Substitutions in a nanobody designed against a bacterial helix-turn-helix transcriptional regulator

The starting design is a 113-residue nanobody that sets its three CDR loops and part of its framework against helices and adjoining loops of a bacterial helix-turn-helix transcriptional regulator. All structures and outcomes here come from computational prediction, not from an assay.

Target sequence: MNFSYPVINLEKTGQKIKKLREAKNLSVRDLQEILGFESPQAIYKWQWGESLPTLDNLVILAKIFECKIEDILVISEL

Starting nanobody: EVQLVESGGGVVQPGGSLRLSCVASRIDVGTSFMAWYRQTPGNQRDWLATIHWDGAANYADSVKGRFTVSRDNAKNTVYLQMNSLRPEDTALYYCRDILLKYWGQGTLVTVSS

Computed backbone of the complex, before any changes:
């Protein structure tokens, strides 16, 4: 019997962030200006699945998207 | 209908200060992401600052340390305090509700000797 181990799926989480942003009719630039980033690169990396938002950024995203942090994260089990 | 009305623009000498106001109606600035932008002729609007629900603020590098965004929830007003003004700060200044995508009509700031 194998123990199931939860992990964050970066690719699907990034796709979810993009879908949630689009559902709110927000551009990447809109998020950039709320989060105070000098470039859109971090947001694109999230959407491409190359990195995760920090916990602080997830709190802000949850507020923007009007959902819970766990609604943004996609969890897979090994 | 949401309205955002900027005021407080004018002519000021280099090194001077101005405080801009943005009075909102039919939205609550205390539960919005309110922001300031500026625009020179022939260019896109440049983002300057955003104020969050908890009063935290983010600034563009070009204005950090010189500009301060603040809010008075009782007056439903957002402010932009501009210090150490330079000729390159001459522009039409706008406030915006980022989530709802509303813009004001702008207030003109001219910095010249």
């Amino acid at each position: 019997m194998n123990f199931s181990y939860p992990v964050i799926n970066l690719e699907k989480t990034g796709q979810k962030i993009k879908k949630l942003r689009e559902a709110k009719n927000l551009s990447v630039r809109d998020l950039q200006e709320i989060l105070g980033f000098e470039s859109p690169q971090a947001i694109y990396k999230w959407q491409w699945g190359e990195s995760l938002p920090t916990l602080d950024n997830l709190v802000i995203l949850a507020k923007i998207f009007e959902c819970k942090i766990e609604d943004i994260l996609v969890i897979s089990e090994l | 209908e949401v309205q955002l009305v900027e005021s407080g623009g004018g002519v000021v000498q280099p090194g001077g200060s101005l405080r801009l106001s943005c009075v909102a109606s039919r939205i609550d600035v205390g539960t919005s992401f309110m922001a300031w932008y500026r625009q020179t002729p022939g260019n896109q609007r440049d983002w300057l600052a955003t104020i969050h629900w908890d009063g935290a603020a983010n600034y563009a590098d070009s204005v950090k340390g010189r500009f301060t965004v603040s809010r008075d929830n009782a007056k439903n007003t957002v402010y932009l305090q501009m210090n150490s003004l330079r000729p390159e700060d001459t522009a039409l200044y706008y406030c915006r509700d980022i989530l709802l995508k509303y813009w004001g009509q702008g207030t003109l700031v001219t910095v010249s000797s």

Numbering is sequential along each chain and follows no antibody scheme. On one target helix, Asp30 forms salt bridges with binder Arg96 and Lys101, Glu33 hydrogen-bonds to binder Tyr37, and the backbone at Glu33 and Ile34 hydrogen-bonds to Thr50, His52 and Asn58 of CDR2. Binder Ile98 lies along this helix, and framework Trp47 covers target Glu33 and Gly36. Binder Phe33, Trp53 and Leu99 reach another helical stretch, which bears target Lys63 and Ile64. Each round is compared with the incumbent, the best design so far.

Round 1 pairs L99F with K101G in CDR3 and is predicted to reduce affinity sharply. In the incumbent, Leu99 rests against target Leu26 and Ile64, while Lys101 bonds to target Asp30 and the Asn25 backbone. The variant cannot be placed reliably on the target. Crowding by the ring or loss of the lysine's bonds could be responsible, and neither substitution is kept.

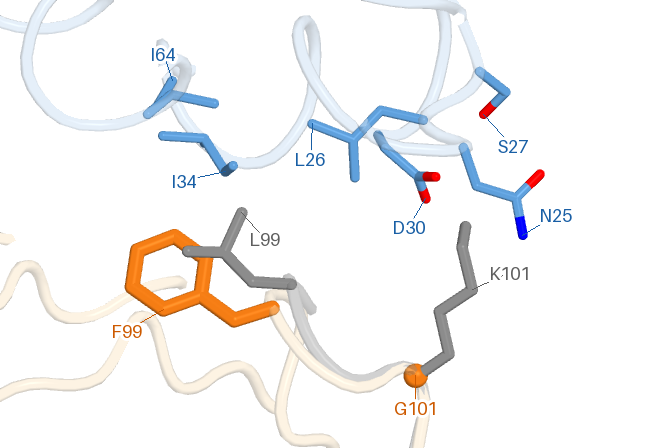
L99F and K101G are overlaid on the earlier pose near target Asn25, Leu26, Asp30 and Ile64, with old side chains gray, new ones orange and target residues blue. Each close-up shows one of several predicted models, with close polar atoms joined by dashes; the text counts only contacts that most of the models share.

In round 2, owing to R96Y and L99I, the modelled complex weakens greatly. Tyrosine lacks the charge that pairs Arg96 with target Asp30, and isoleucine reshapes the side chain facing target Leu26 and Ile64. No dependable binding arrangement emerges, and this round alone cannot separate the two effects. The starting design stays.

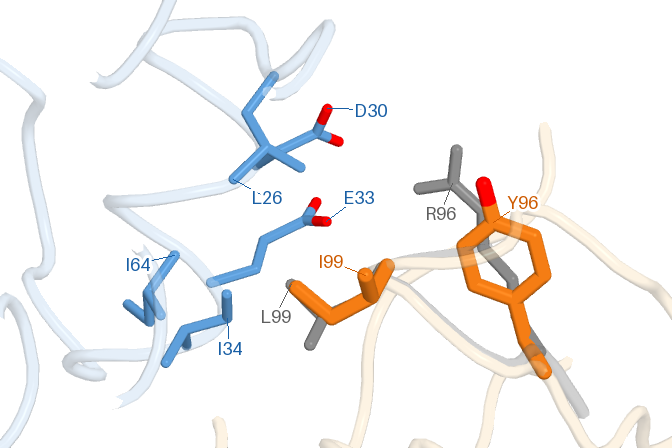
R96Y and L99I are shown with target Leu26, Asp30, Glu33, Ile34 and Ile64.

Round 3 assesses V29I in CDR1, and predicted binding is on par with the incumbent's. Neither side chain makes lasting contact with the target, and the substitution is not retained.

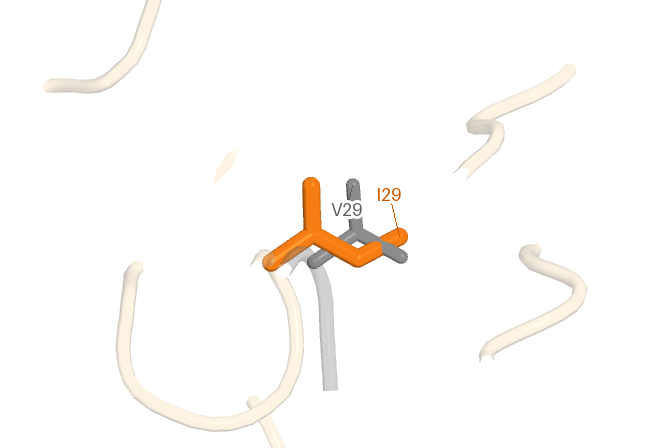
V29I is shown, with no target residue near enough to draw.

Round 4 combines W53F, I98P and K101L, which are predicted to lower affinity severely. Beforehand, Trp53 leans on target Lys63, Ile98 covers target Asp30, Glu33 and Ile34, and Lys101 engages target Asn25 and Asp30. Afterwards the nanobody's position is uncertain. A smaller ring, a proline-constrained loop and a lost charge are all plausible causes, and the set is discarded.

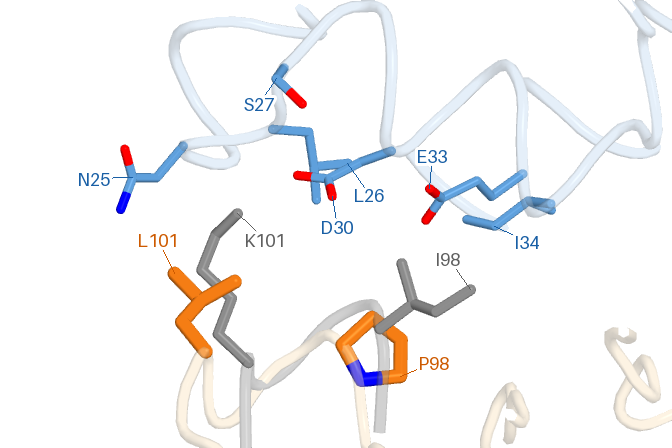
I98P and K101L are overlaid on the earlier pose beside target Asn25, Asp30, Glu33 and Ile34.

In round 5, with L99I alone, the modelled complex strengthens. Ile99 keeps the contact with target Leu26 but gives up Ile64. Elsewhere, binder Phe33 gains contact with target Lys63, and binder His52 and Trp53 with target Ile60, so the reshaped side chain may let the other loops settle closer. This variant becomes the incumbent, and it points to R96Y as the likely liability in round 2.

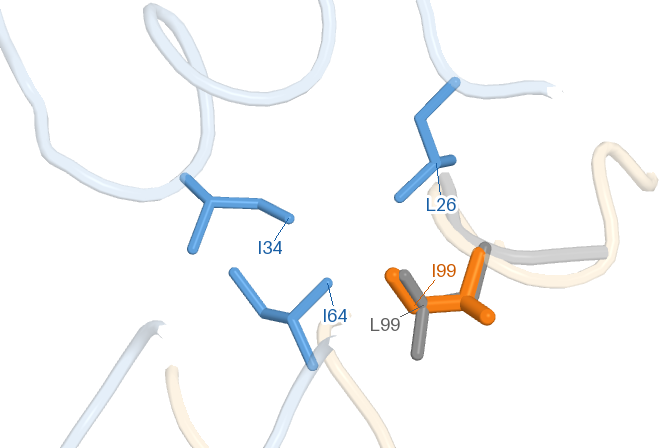
L99I is shown with target Leu26, Ile34 and Ile64.

Round 6 tests I98T, whose predicted binding is far weaker than the incumbent's. Ile98 lies against target Asp30 and Ile34, whereas the threonine variant finds no reliable placement. A shorter, more polar side chain probably covers the nonpolar Ile34 poorly. Ile98 is kept.

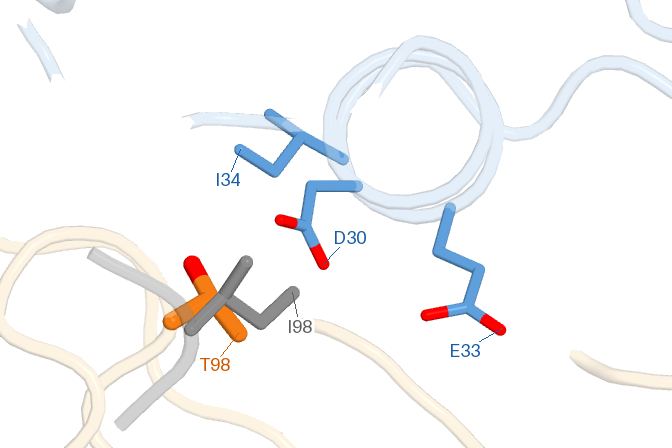
I98T is shown with target Asp30, Glu33 and Ile34.

Round 7 brings T31D and I99V, together predicted to enhance affinity. Thr31 in CDR1 has no stable target partner, but Asp31 forms a salt bridge with target Lys63. The smaller Val99 only grazes target Leu26, Ile34 and Ile64, and binder Trp47 gains a hydrogen bond to the target's Glu33 backbone. The new charge pair is a plausible source of the gain, although it is not tested alone. Both substitutions are carried forward.

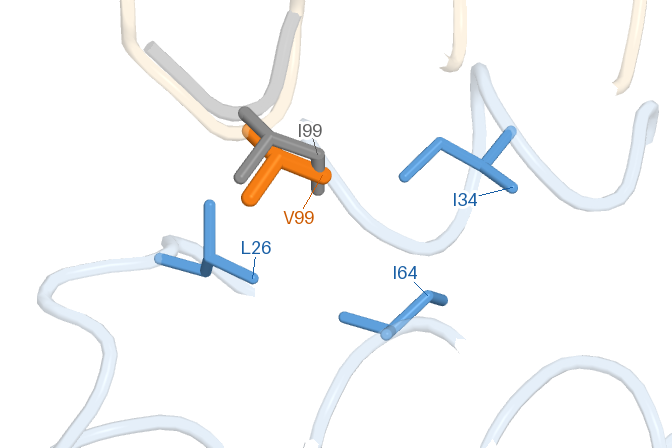
I99V is shown with target Leu26, Ile34 and Ile64.

In round 8, owing to F33L and I98W, the computed complex weakens markedly. Binder Phe33 spans target Ile34, Ile60, Lys63 and Ile64, while Ile98 sits on target Asp30, Glu33 and Ile34. Leucine may be too small for the first site, or tryptophan too large for the second, but the variant's placement is too uncertain to tell. Both are dropped.

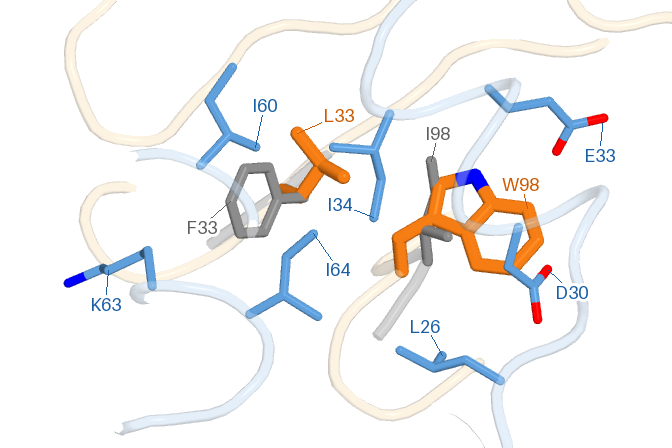
F33L and I98W are overlaid on the earlier pose near target Asp30, Glu33, Ile34, Ile60, Lys63 and Ile64.

Round 9 examines T50N with H52F in CDR2, and expected binding is much weaker. Thr50 and His52 hydrogen-bond to the target backbone at Glu33 and Ile34, respectively. Both touch Ile34, and His52 also reaches target Ile60. The variant has no well-defined bound position and is set aside. Phenylalanine cannot make histidine's hydrogen bond and asparagine has a different reach from threonine, so either may disturb this backbone recognition.

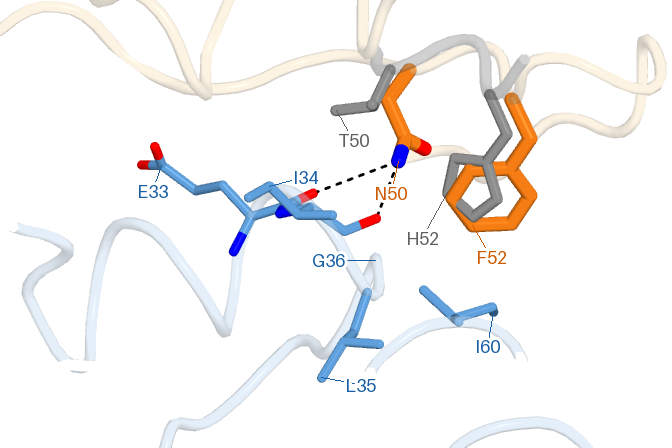
T50N and H52F are shown with target Glu33, Ile34, Leu35, Gly36 and Ile60.

Round 10 introduces G30S in CDR1, which is predicted to preserve affinity. Neither residue engages the target consistently. The bond from binder Trp47 to the target's Glu33 backbone disappears at no evident cost, and the incumbent stands.

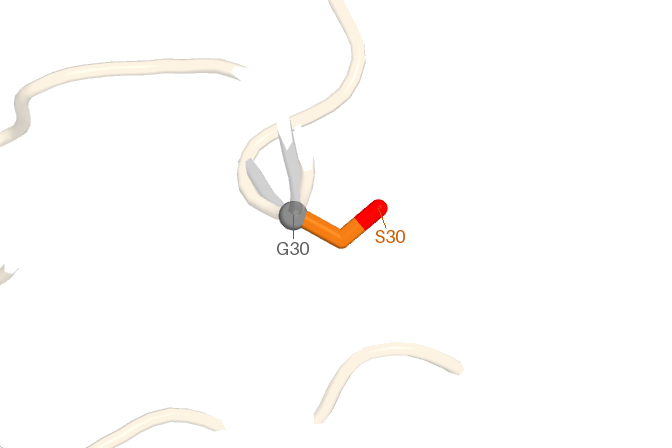
G30S is shown, with no target residue within drawing range.

In round 11, with W53D and N58H, the modelled complex weakens greatly. Trp53 covers target Val59, Ile60 and Lys63, whereas Asp53 contacts only Lys63, forming a salt bridge while binder Asp31 loses its own. His58 touches target Leu35 and Gly36 but lacks Asn58's hydrogen bonds to the backbone of Ile34 and Leu35. Binder Trp47 also loses its backbone bond. The relocated salt bridge apparently cannot repay the lost packing and hydrogen bonds, and neither substitution is kept.

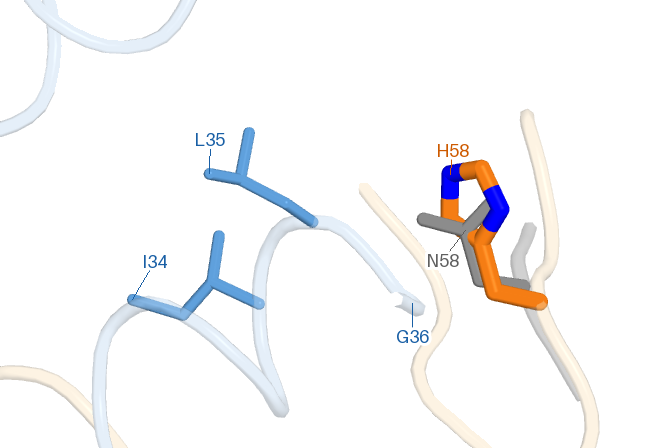
N58H is shown with target Ile34, Leu35 and Gly36.

Round 12 assesses D31E, F33G and N58S, and predicted binding falls far below the incumbent's. These alter the salt-bridge partner of target Lys63, remove the ring lying against target Ile34, Ile60 and Ile64, and shorten a side chain that bonds to the target backbone. No trustworthy arrangement results. Losing the ring is chemically the most drastic change, but its share is unknown. The incumbent remains.

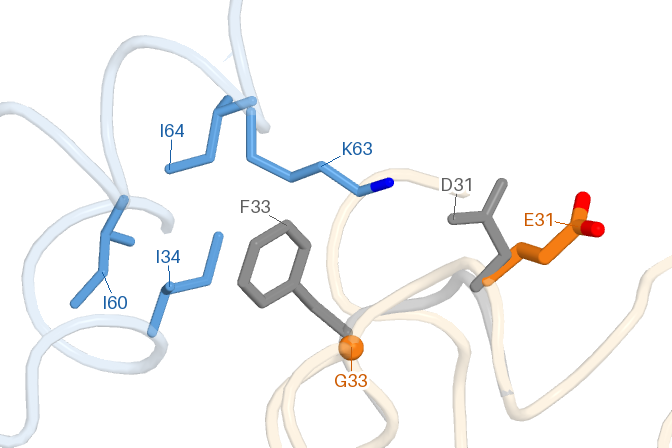
D31E and F33G are overlaid on the earlier pose beside target Ile34, Ile60, Lys63 and Ile64.

Round 13 applies V29I to the current incumbent and is predicted to leave affinity about the same. Position 29 again has no persistent target contact, and valine stays.

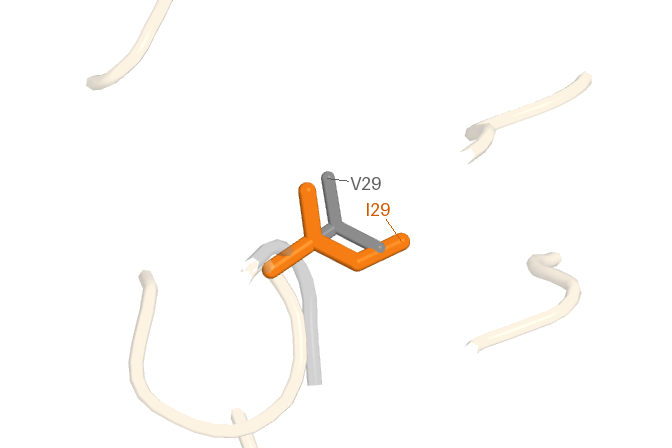
V29I is shown, with no target residue close enough to include.

In round 14, with V29I and A57T, the modelled complex holds about as well as before. Neither position engages the target steadily. Binder Trp47 loses its contacts with target Gly36 and the Glu33 backbone, and binder Asn58 its bond to the target's Leu35 backbone, suggesting that these interactions are dispensable. The pair is not adopted.

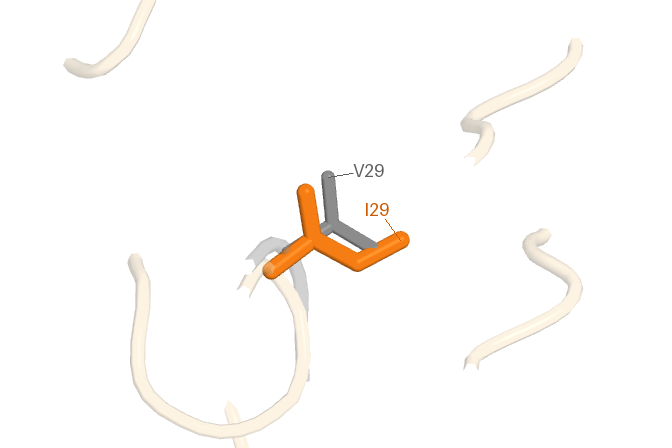
V29I is shown in this variant, with no target residue in range.

Round 15 tests A57T in CDR2 with L100K in CDR3, and predicted binding is stronger than the incumbent's. Neither position has a stable target contact before or after. Binder Val99 now rests on target Ile64, while hydrogen bonds from binder Trp47, Asn58 and Asp61 to target Glu33, Leu35 and Glu38, respectively, are lost. The neutral result with A57T in round 14 hints that L100K matters, but the contacts do not clearly explain the gain. Both substitutions enter the incumbent.

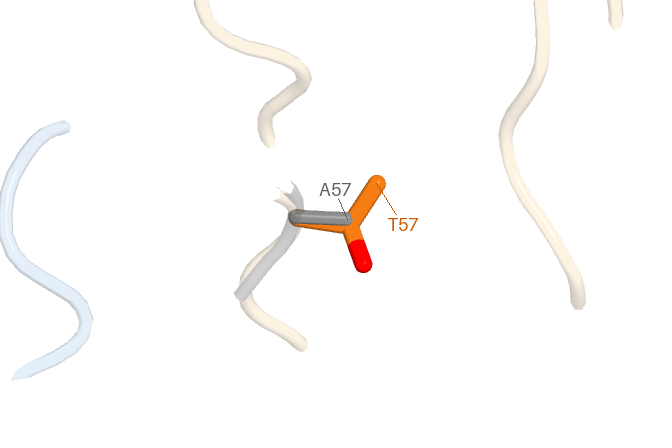
A57T is shown, with no target residue near enough to draw.

Round 16 combines S32G in CDR1 with D54N and A56G in CDR2 and is predicted to enhance affinity. None of the old or new residues holds a steady target contact, so direct interactions offer no explanation. The glycines might ease loop conformations, or removing a negative charge might suit the site's acidic residues. All three are retained.

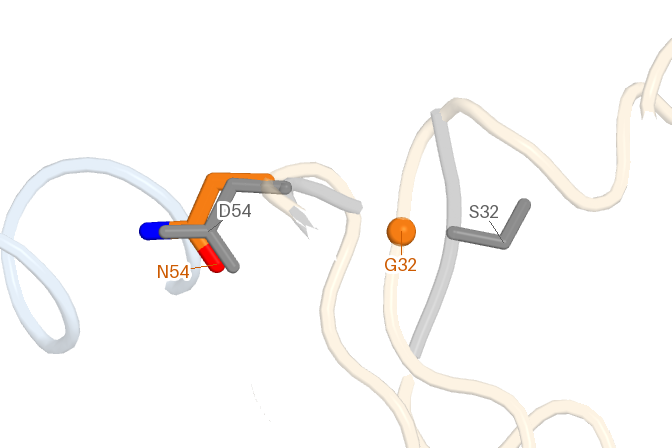
S32G and D54N are shown, with no target residue close enough to include.

The round 16 variant is the best design overall, with a confidently modelled interface and predicted binding far stronger than at the start. It differs from the starting nanobody by T31D, S32G, D54N, A56G, A57T, L99V and L100K.

Final nanobody: EVQLVESGGGVVQPGGSLRLSCVASRIDVGDGFMAWYRQTPGNQRDWLATIHWNGGTNYADSVKGRFTVSRDNAKNTVYLQMNSLRPEDTALYYCRDIVKKYWGQGTLVTVSS

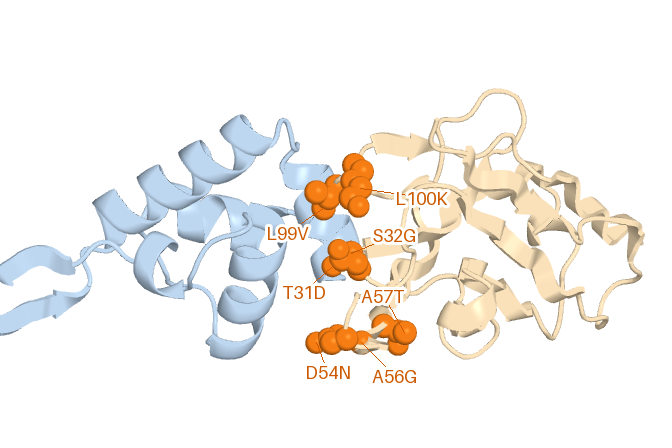
The whole final complex is shown with the target pale blue, the binder pale orange and side chains that differ from the start as orange spheres.

The predictions favor a binder that covers the target's nonpolar patch at Ile34, Val59, Ile60 and Ile64, here with aromatic Phe33 and Trp53 and aliphatic Ile98. They favor complementary charges around that patch, with binder Arg96 and Lys101 facing target Asp30 and binder Asp31 facing target Lys63. They also favor keeping polar Thr50, His52 and Asn58 bonded to the target backbone at Glu33 and Ile34. Framework Tyr37 and Trp47 contact target Glu33 but are never varied. At binder position 99, a beta-branched isoleucine or valine appears to suit, and loop positions without direct contacts can also bring predicted gains.

The predictions disfavor a small polar residue such as threonine at position 98. They also disfavor variants that remove the positive charges near target Asp30, shrink the aromatic side chains, replace CDR2's backbone-binding residues, or put proline at 98 or bulky rings at 98 or 99. Because those changes occur only in combinations, their individual costs remain uncertain.